# A nanobody against a DUF1064 domain-containing protein

The starting design was a nanobody set against the strands of a DUF1064 domain-containing protein from Ligilactobacillus pobuzihii. No experiment stands behind this account: structures and binding outcomes alike were computed. Residues are numbered sequentially along each chain, without an antibody scheme.

Target sequence: MLDGYRFDSQQEASFYRQFIRGKCQQVSVHRPIRIIEPYQLGGTDCKGHDYKPDFVVIDQSGRGHLIDVKNSFTGYGVKADARLRFALIQSTQNQPVEVVIPRKGWFWLKIMDTKKKFEPIKMTSLDYDIHDYIGQ

Starting nanobody: QVQLQESGGGLVQPGGSLRLSCAASGSISDDWFRGWYRQPPGKQREWVATIDDEGYTKYADSVKGRFAISRDNAKNTVYLQMNDLKPEDTAVYYCNAWLLLKPSWGQGTQVTVSS

In silico complex, binder last:
């Protein structure tokens, strides 16, 4: 437990410690975001579905970030169900999911599911506008 | 869509106090964070304070110990209590909400600290 938060991995804890703690205007950890509302299928009720990012952050400049921490960008590191959830929130809510791989003092940043390959970007802080890299 | 209405600004002497209010209307499902920002004359907008939906607060160093952000979820209203006001606190104060990390802003309310 760090600053009252529980992390699911050492990489999540590392990312928080290095790039979020003391450096952001706000953070939520593991906050569920509704991506599919409960719905009717004929006369039958069907469940809604949530996506739970590792972090929701308001950076030093007041920009929001939706962050998912991974060990790698490969299919083993980012499985098909995660890719579908990223695509769903990105397409329905126009909110980038910022997939990150922490290192010591820096992290790789990638947006998944882009048509042209998004080459990972080396970042040293969260103080950036993702639209500089994906367009407005 | 959320609409934000600031109130409570005015002219106050140094050392005085003001309480700003920011009422929200409209339906928002992702009202996790609220904030106050300010724009001093001739300067860029700067962060003052944020509060999350559980009441956790954060402050800019320049206002720590003098300002307190709070929220009343039943009234959909966020407050900024400003104590020990100084001339450098003179600014237009804006409240904001993030609708799934996209900010919405109020119109601003003027705070002037002058003798």

The binder's Trp32 and Phe33, in CDR1, covered a patch that included target Ile33, Val56 and Ile58. From CDR3, Trp98, Leu100 and Leu101 extended this nonpolar contact. CDR2 and the framework residues Tyr37 and Trp47 met target Gln25 and Gln26, while the binder's Asp53 formed a salt bridge with target Arg31. Each step mutated the template, meaning the best design up to that point.

Step 1. Relative to the template, Phe33 to Asn with Thr50 to Ser made a far poorer predicted binder. The phenyl ring had rested against target Gln26, Val27, Val56 and Ile58, and the threonine had hydrogen-bonded to the backbone of target Gln25. The variant could not be placed reliably. Putting a small amide on a largely nonpolar patch was a plausible cause, though the mutations were not separated.

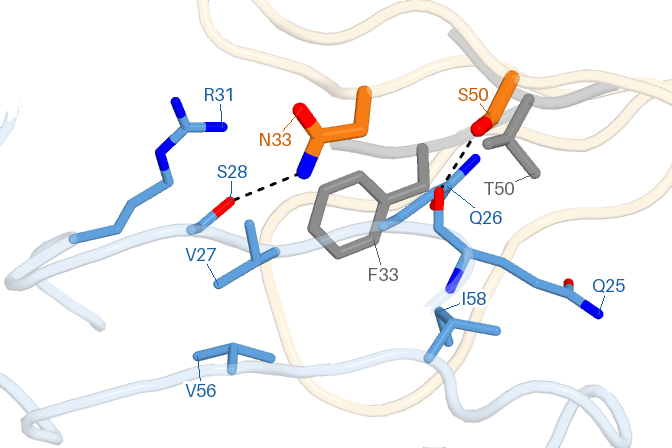
Phe33 to Asn and Thr50 to Ser near target Gln25, Gln26, Val56 and Ile58, with old side chains gray, new ones orange and target residues blue. These views use one predicted model apiece and draw its polar contacts as dashes; the discussion ignores those that don't recur across predictions.

Step 2. Lys58 to Thr with Leu101 to Val gave a large loss in predicted affinity, and no dependable binding geometry emerged. The lysine had lain against target Gln26, and the leucine had reached target Val56, Gly64, His65, Leu66 and Gln95. Valine may have been too short to fill that site, but the threonine could also have contributed.

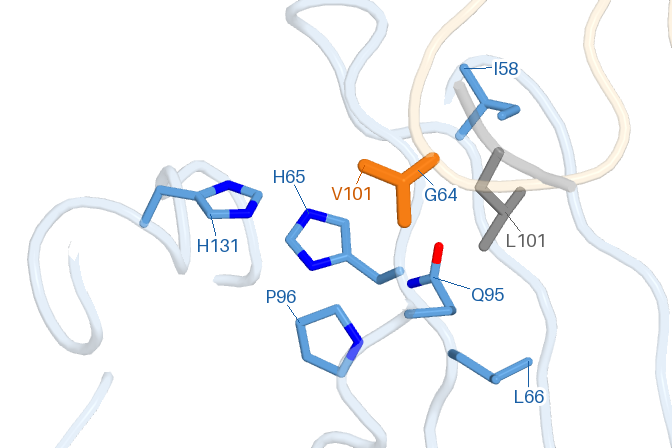
Leu101 to Val, laid onto the earlier design's pose, near target Gly64, His65, Leu66 and Gln95.

Step 3. Phe33 to Val with Thr50 to Ser was expected to lower affinity sharply. Again the binder's position was uncertain. Valine kept the nonpolar character of position 33 without the ring's breadth, so size may have mattered there. However, the serine shared with step 1 could equally have explained both results.

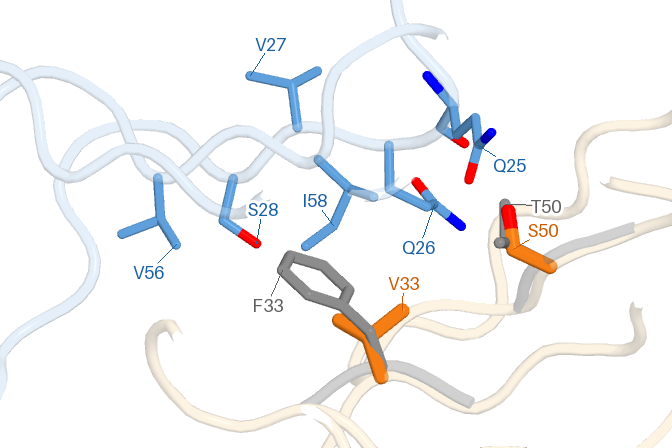
Phe33 to Val and Thr50 to Ser, laid onto the earlier design's pose, near target Gln25, Gln26, Val56 and Ile58.

Step 4. With Asp53 to Leu and Lys58 to Asn, the binder was predicted to hold the target much more firmly. Leu53 gave up the salt bridge and only grazed target Arg31. Where the lysine had simply leaned on target Gln26, Asn58 hydrogen-bonded to it and to the backbone of target Gln25. The binder's Asp31 gained a backbone hydrogen bond to target Arg31, while its Thr50 and Trp98 lost bonds to the target backbone. A short amide, able to donate and accept hydrogen bonds, plausibly suited the glutamines, although neither mutation was tested alone. Both entered the template.

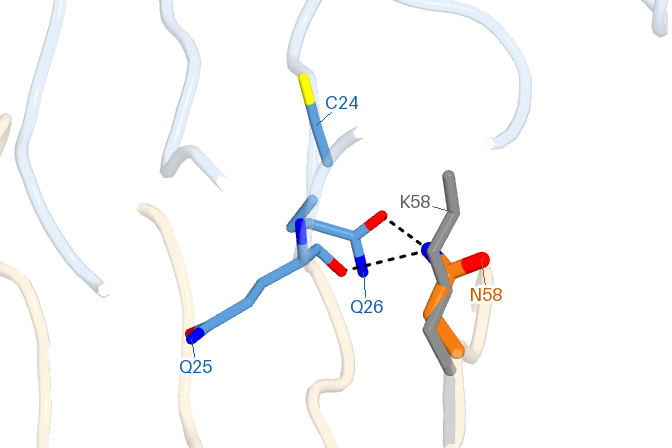
Lys58 to Asn beside target Cys24, Gln25 and Gln26.

Step 5. Ile51 to Phe with Leu100 to Trp was flagged for a large predicted loss of affinity. The isoleucine had scarcely met target Gln26, whereas the leucine had fitted against target Ile33 and Val56. The variant had no trustworthy placement. The indole may have crowded the interface, or the phenylalanine may have disturbed the nanobody's own core.

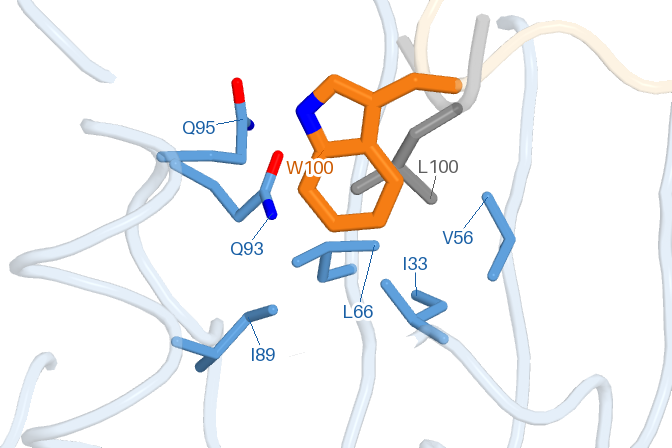
Leu100 to Trp near target Ile33, Val56, Leu66 and Gln93.

Step 6. Asp30 to Tyr with Trp32 to Tyr, both in CDR1, made a much weaker predicted binder than the template. Tyr30 reached target Arg34, where the aspartate had only brushed target Arg31. Tyr32 hydrogen-bonded to the target backbone from Arg31 to Ile33, but lacked the tryptophan's contact with target Ser28 and Val56. The binder's Asn58 also lost its bond to target Gln26. The new polar contacts apparently could not make up for these losses.

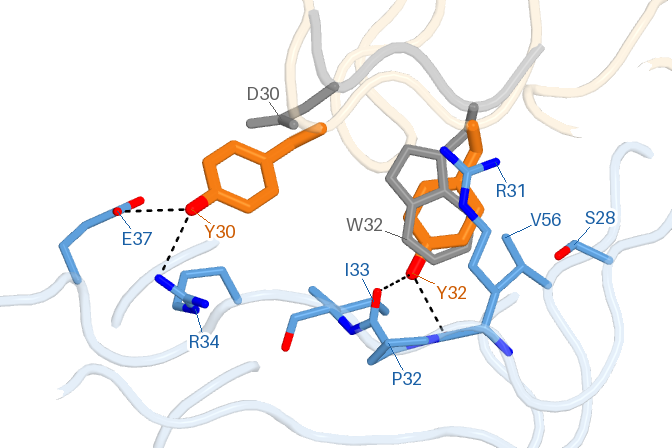
Trp32 to Tyr and Asp30 to Tyr near target Arg31, Ile33, Arg34 and Val56.

Step 7. Asp30 to Gln alone brought a loss in predicted affinity. The glutamine touched target Ile33, and the binder's Leu100 shifted from target Val56 toward Gln93, as it had in step 6. Both replacements removed a negative charge near target Arg31 and Arg34, so the aspartate may have helped electrostatically despite making little direct contact.

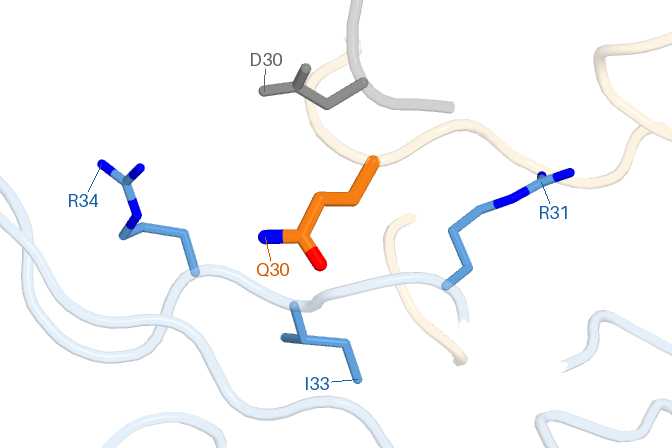
Asp30 to Gln near target Arg31, Ile33 and Arg34.

Step 8. Tyr56 to Arg, in CDR2, was expected to raise affinity. The position kept its backbone hydrogen bond to target Gln26. In addition, the arginine lay against target Tyr5 and hydrogen-bonded to the backbone of target Asp3. Its long side chain and positively charged tip probably suited this aromatic and acidic loop. Arg56 was carried forward.

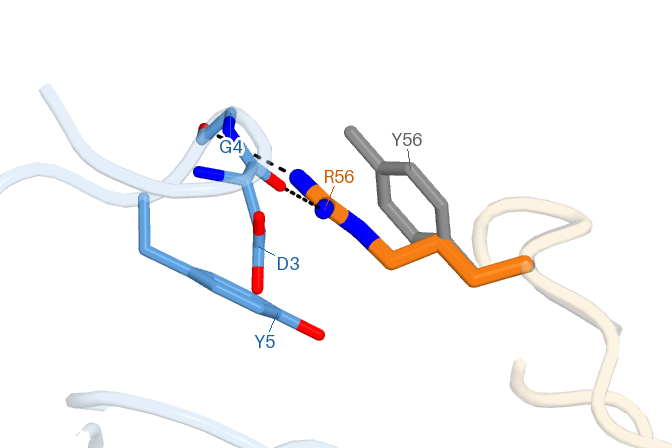
Tyr56 to Arg beside target Asp3, Gly4 and Tyr5.

Step 9. With Leu53 to Tyr, the binder was modelled to hold the target about as firmly as before. The ring settled against target Arg31, which the leucine had hardly reached. That added contact brought no evident benefit, and the template kept leucine.

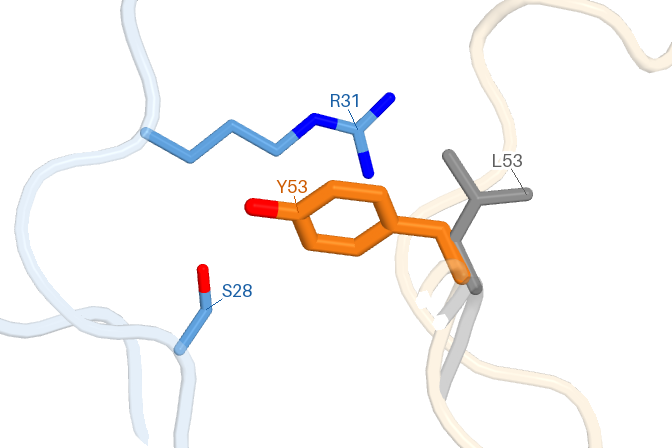
Leu53 to Tyr near target Ser28 and Arg31.

Step 10. Phe33 to Ser with Asp52 to Gly was marked by a drop in predicted affinity. Ser33 retained contact only with target Gln26, leaving target Val27, Ser28, Val56 and Ile58. The binder's Trp32 moved toward the vacated surface and away from target Ile33. Position 52 made only marginal contact before and after. Lost nonpolar coverage was the likelier cause, although glycine may also have loosened CDR2.

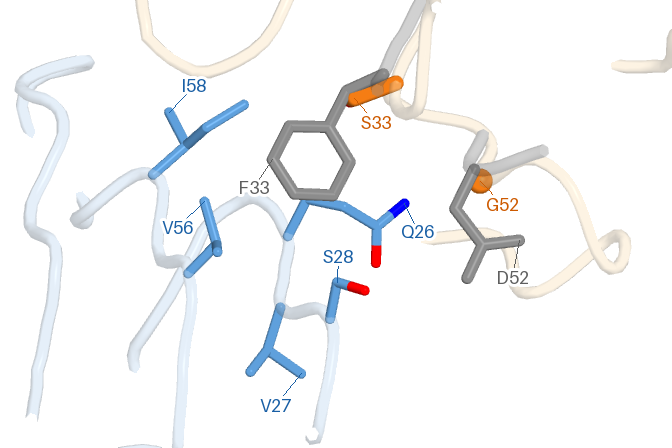
Phe33 to Ser and Asp52 to Gly near target Gln26, Val27, Val56 and Ile58.

Step 11. Compared with the template, Asp31 to Ile with Thr57 to Ala made a better predicted binder. Ile31 kept the backbone hydrogen bond to target Arg31, and Ala57 lost the threonine's faint contact with target Gln26. The binder's Thr50 gained a backbone hydrogen bond to that glutamine, while its Leu101 left target Leu66. These contacts did not clearly explain the gain. Both mutations joined the template.

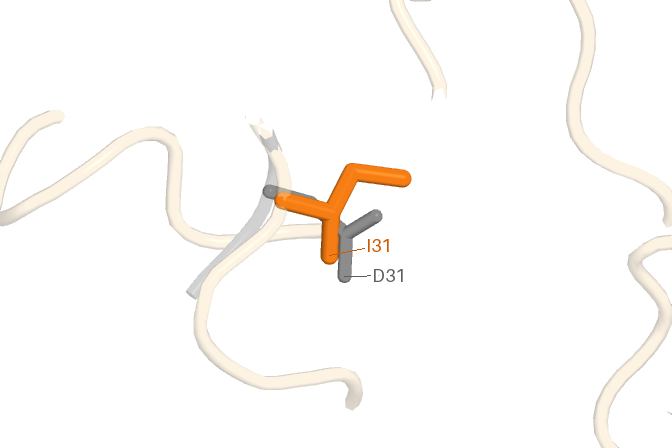
Asp31 to Ile, with no target residue close enough to be drawn.

Step 12. Asn58 to Met produced essentially no change in predicted affinity. Methionine replaced the amide's hydrogen bonds with close contact along target Cys24, Gln25 and Gln26, and the binder's Thr50 regained its bond to the backbone of target Gln25. The exchange seemed roughly even, and Asn58 stayed.

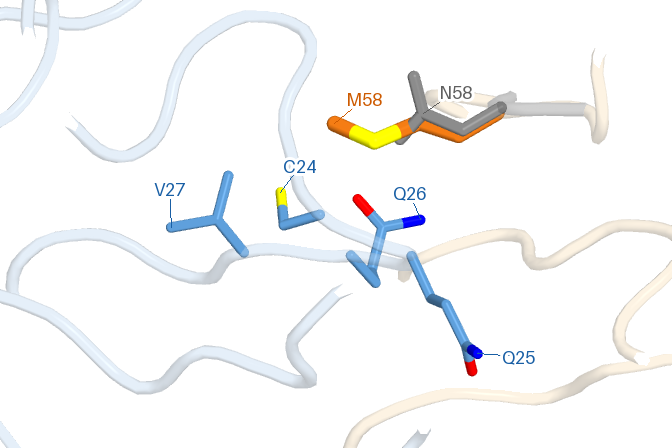
Asn58 to Met along target Cys24, Gln25 and Gln26.

Step 13. Leu100 to Tyr with Leu101 to Glu was expected to reduce affinity greatly. Tyr100 kept contact with target Ile33 and hydrogen-bonded to target Gln93, while Glu101 lay by target Gly64, Leu66 and Gln95. Neither reached target Val56, which both leucines had covered, and the binder's Ile31 and Thr50 lost their backbone hydrogen bonds. Placing a carboxylate in a partly nonpolar site probably added to the cost.

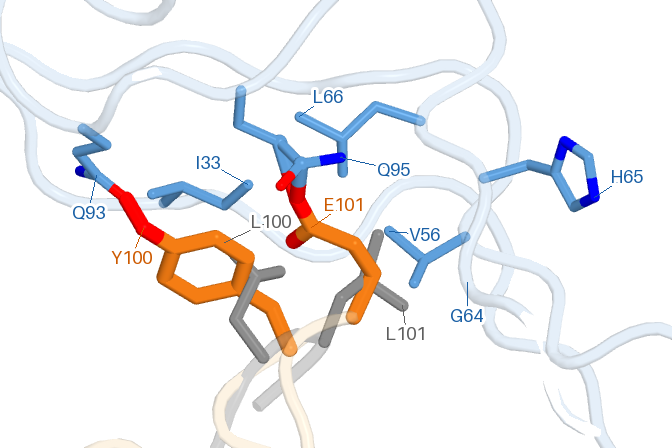
Leu100 to Tyr and Leu101 to Glu near target Ile33, Val56, Leu66 and Gln93.

Step 14. With Ile31 to Leu and Phe33 to Leu, the binder was computed to hold the target less firmly. Leu31 lost the backbone bond to target Arg31. Leu33 still touched target Gln26 and Ile58, but no longer Val27, Ser28 or Val56, and the binder's Trp32 again drifted off target Ile33. This suggested that a nonpolar side chain at binder position 33 also needed breadth, though Leu31 may have contributed.

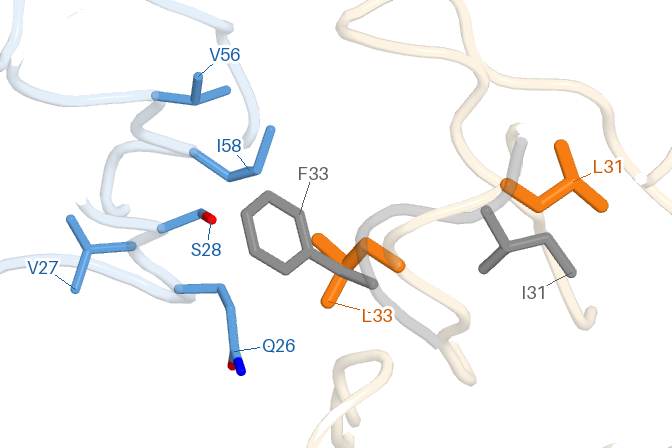
Phe33 to Leu and Ile31 to Leu near target Gln26, Val27, Val56 and Ile58.

Step 15. Leu53 to Gln with Trp98 to Lys registered a large predicted loss of affinity. Gln53 made closer contact with target Arg31, and Lys98 still lay against target Ile58, so the contacts alone did not explain the result. A flexible, charged chain was probably a poor substitute for a broad indole beside isoleucine, but its effect was not isolated.

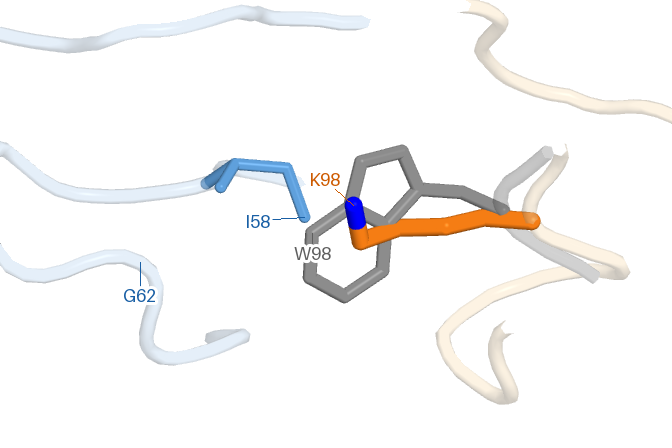
Trp98 to Lys near target Ile58 and Gly62.

The best design overall was the template from step 11, carrying Asp31 to Ile, Asp53 to Leu, Tyr56 to Arg, Thr57 to Ala and Lys58 to Asn. It was predicted to bind far better than the start, through a confidently modelled interface. In this final model, the binder's Arg56 bonded to the backbone of target Gly4 instead of Asp3.

Final nanobody: QVQLQESGGGLVQPGGSLRLSCAASGSISDIWFRGWYRQPPGKQREWVATIDLEGRANYADSVKGRFAISRDNAKNTVYLQMNDLKPEDTAVYYCNAWLLLKPSWGQGTQVTVSS

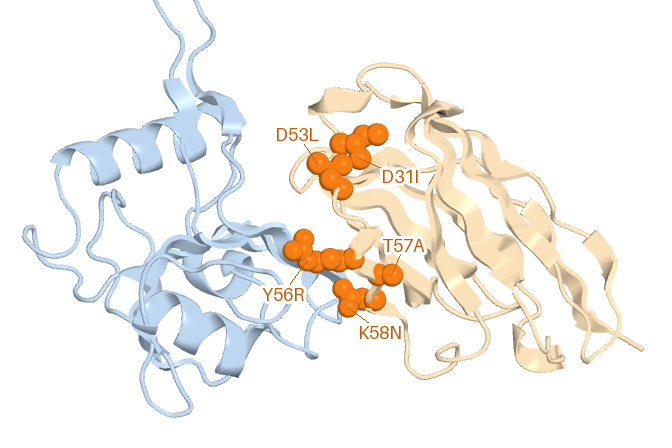
The whole final complex, with the target pale blue, the binder pale orange and side chains that differ from the start as orange spheres.

The predictions favored a binder that kept target Ile33, Val56 and Ile58 covered, using broad aromatic side chains at its positions 32, 33 and 98 and leucines at 100 and 101. They disfavored smaller or more polar replacements in that group, and bulkier rings at 100, although all were tested alongside other mutations.

Along target Gln25 and Gln26, the favored binder retained Tyr37, Trp47 and Thr50, with either a hydrogen-bonding asparagine or a close-fitting methionine at 58. Arginine at binder position 56 was preferred for reaching the loop around target Tyr5. Near target Arg31, the predictions favored keeping the binder's Asp30 and the backbone bond from its Ile31, while position 53 accepted leucine or tyrosine and needed no salt bridge. Above all, they argued against trading nonpolar coverage of the central patch for extra polar contacts.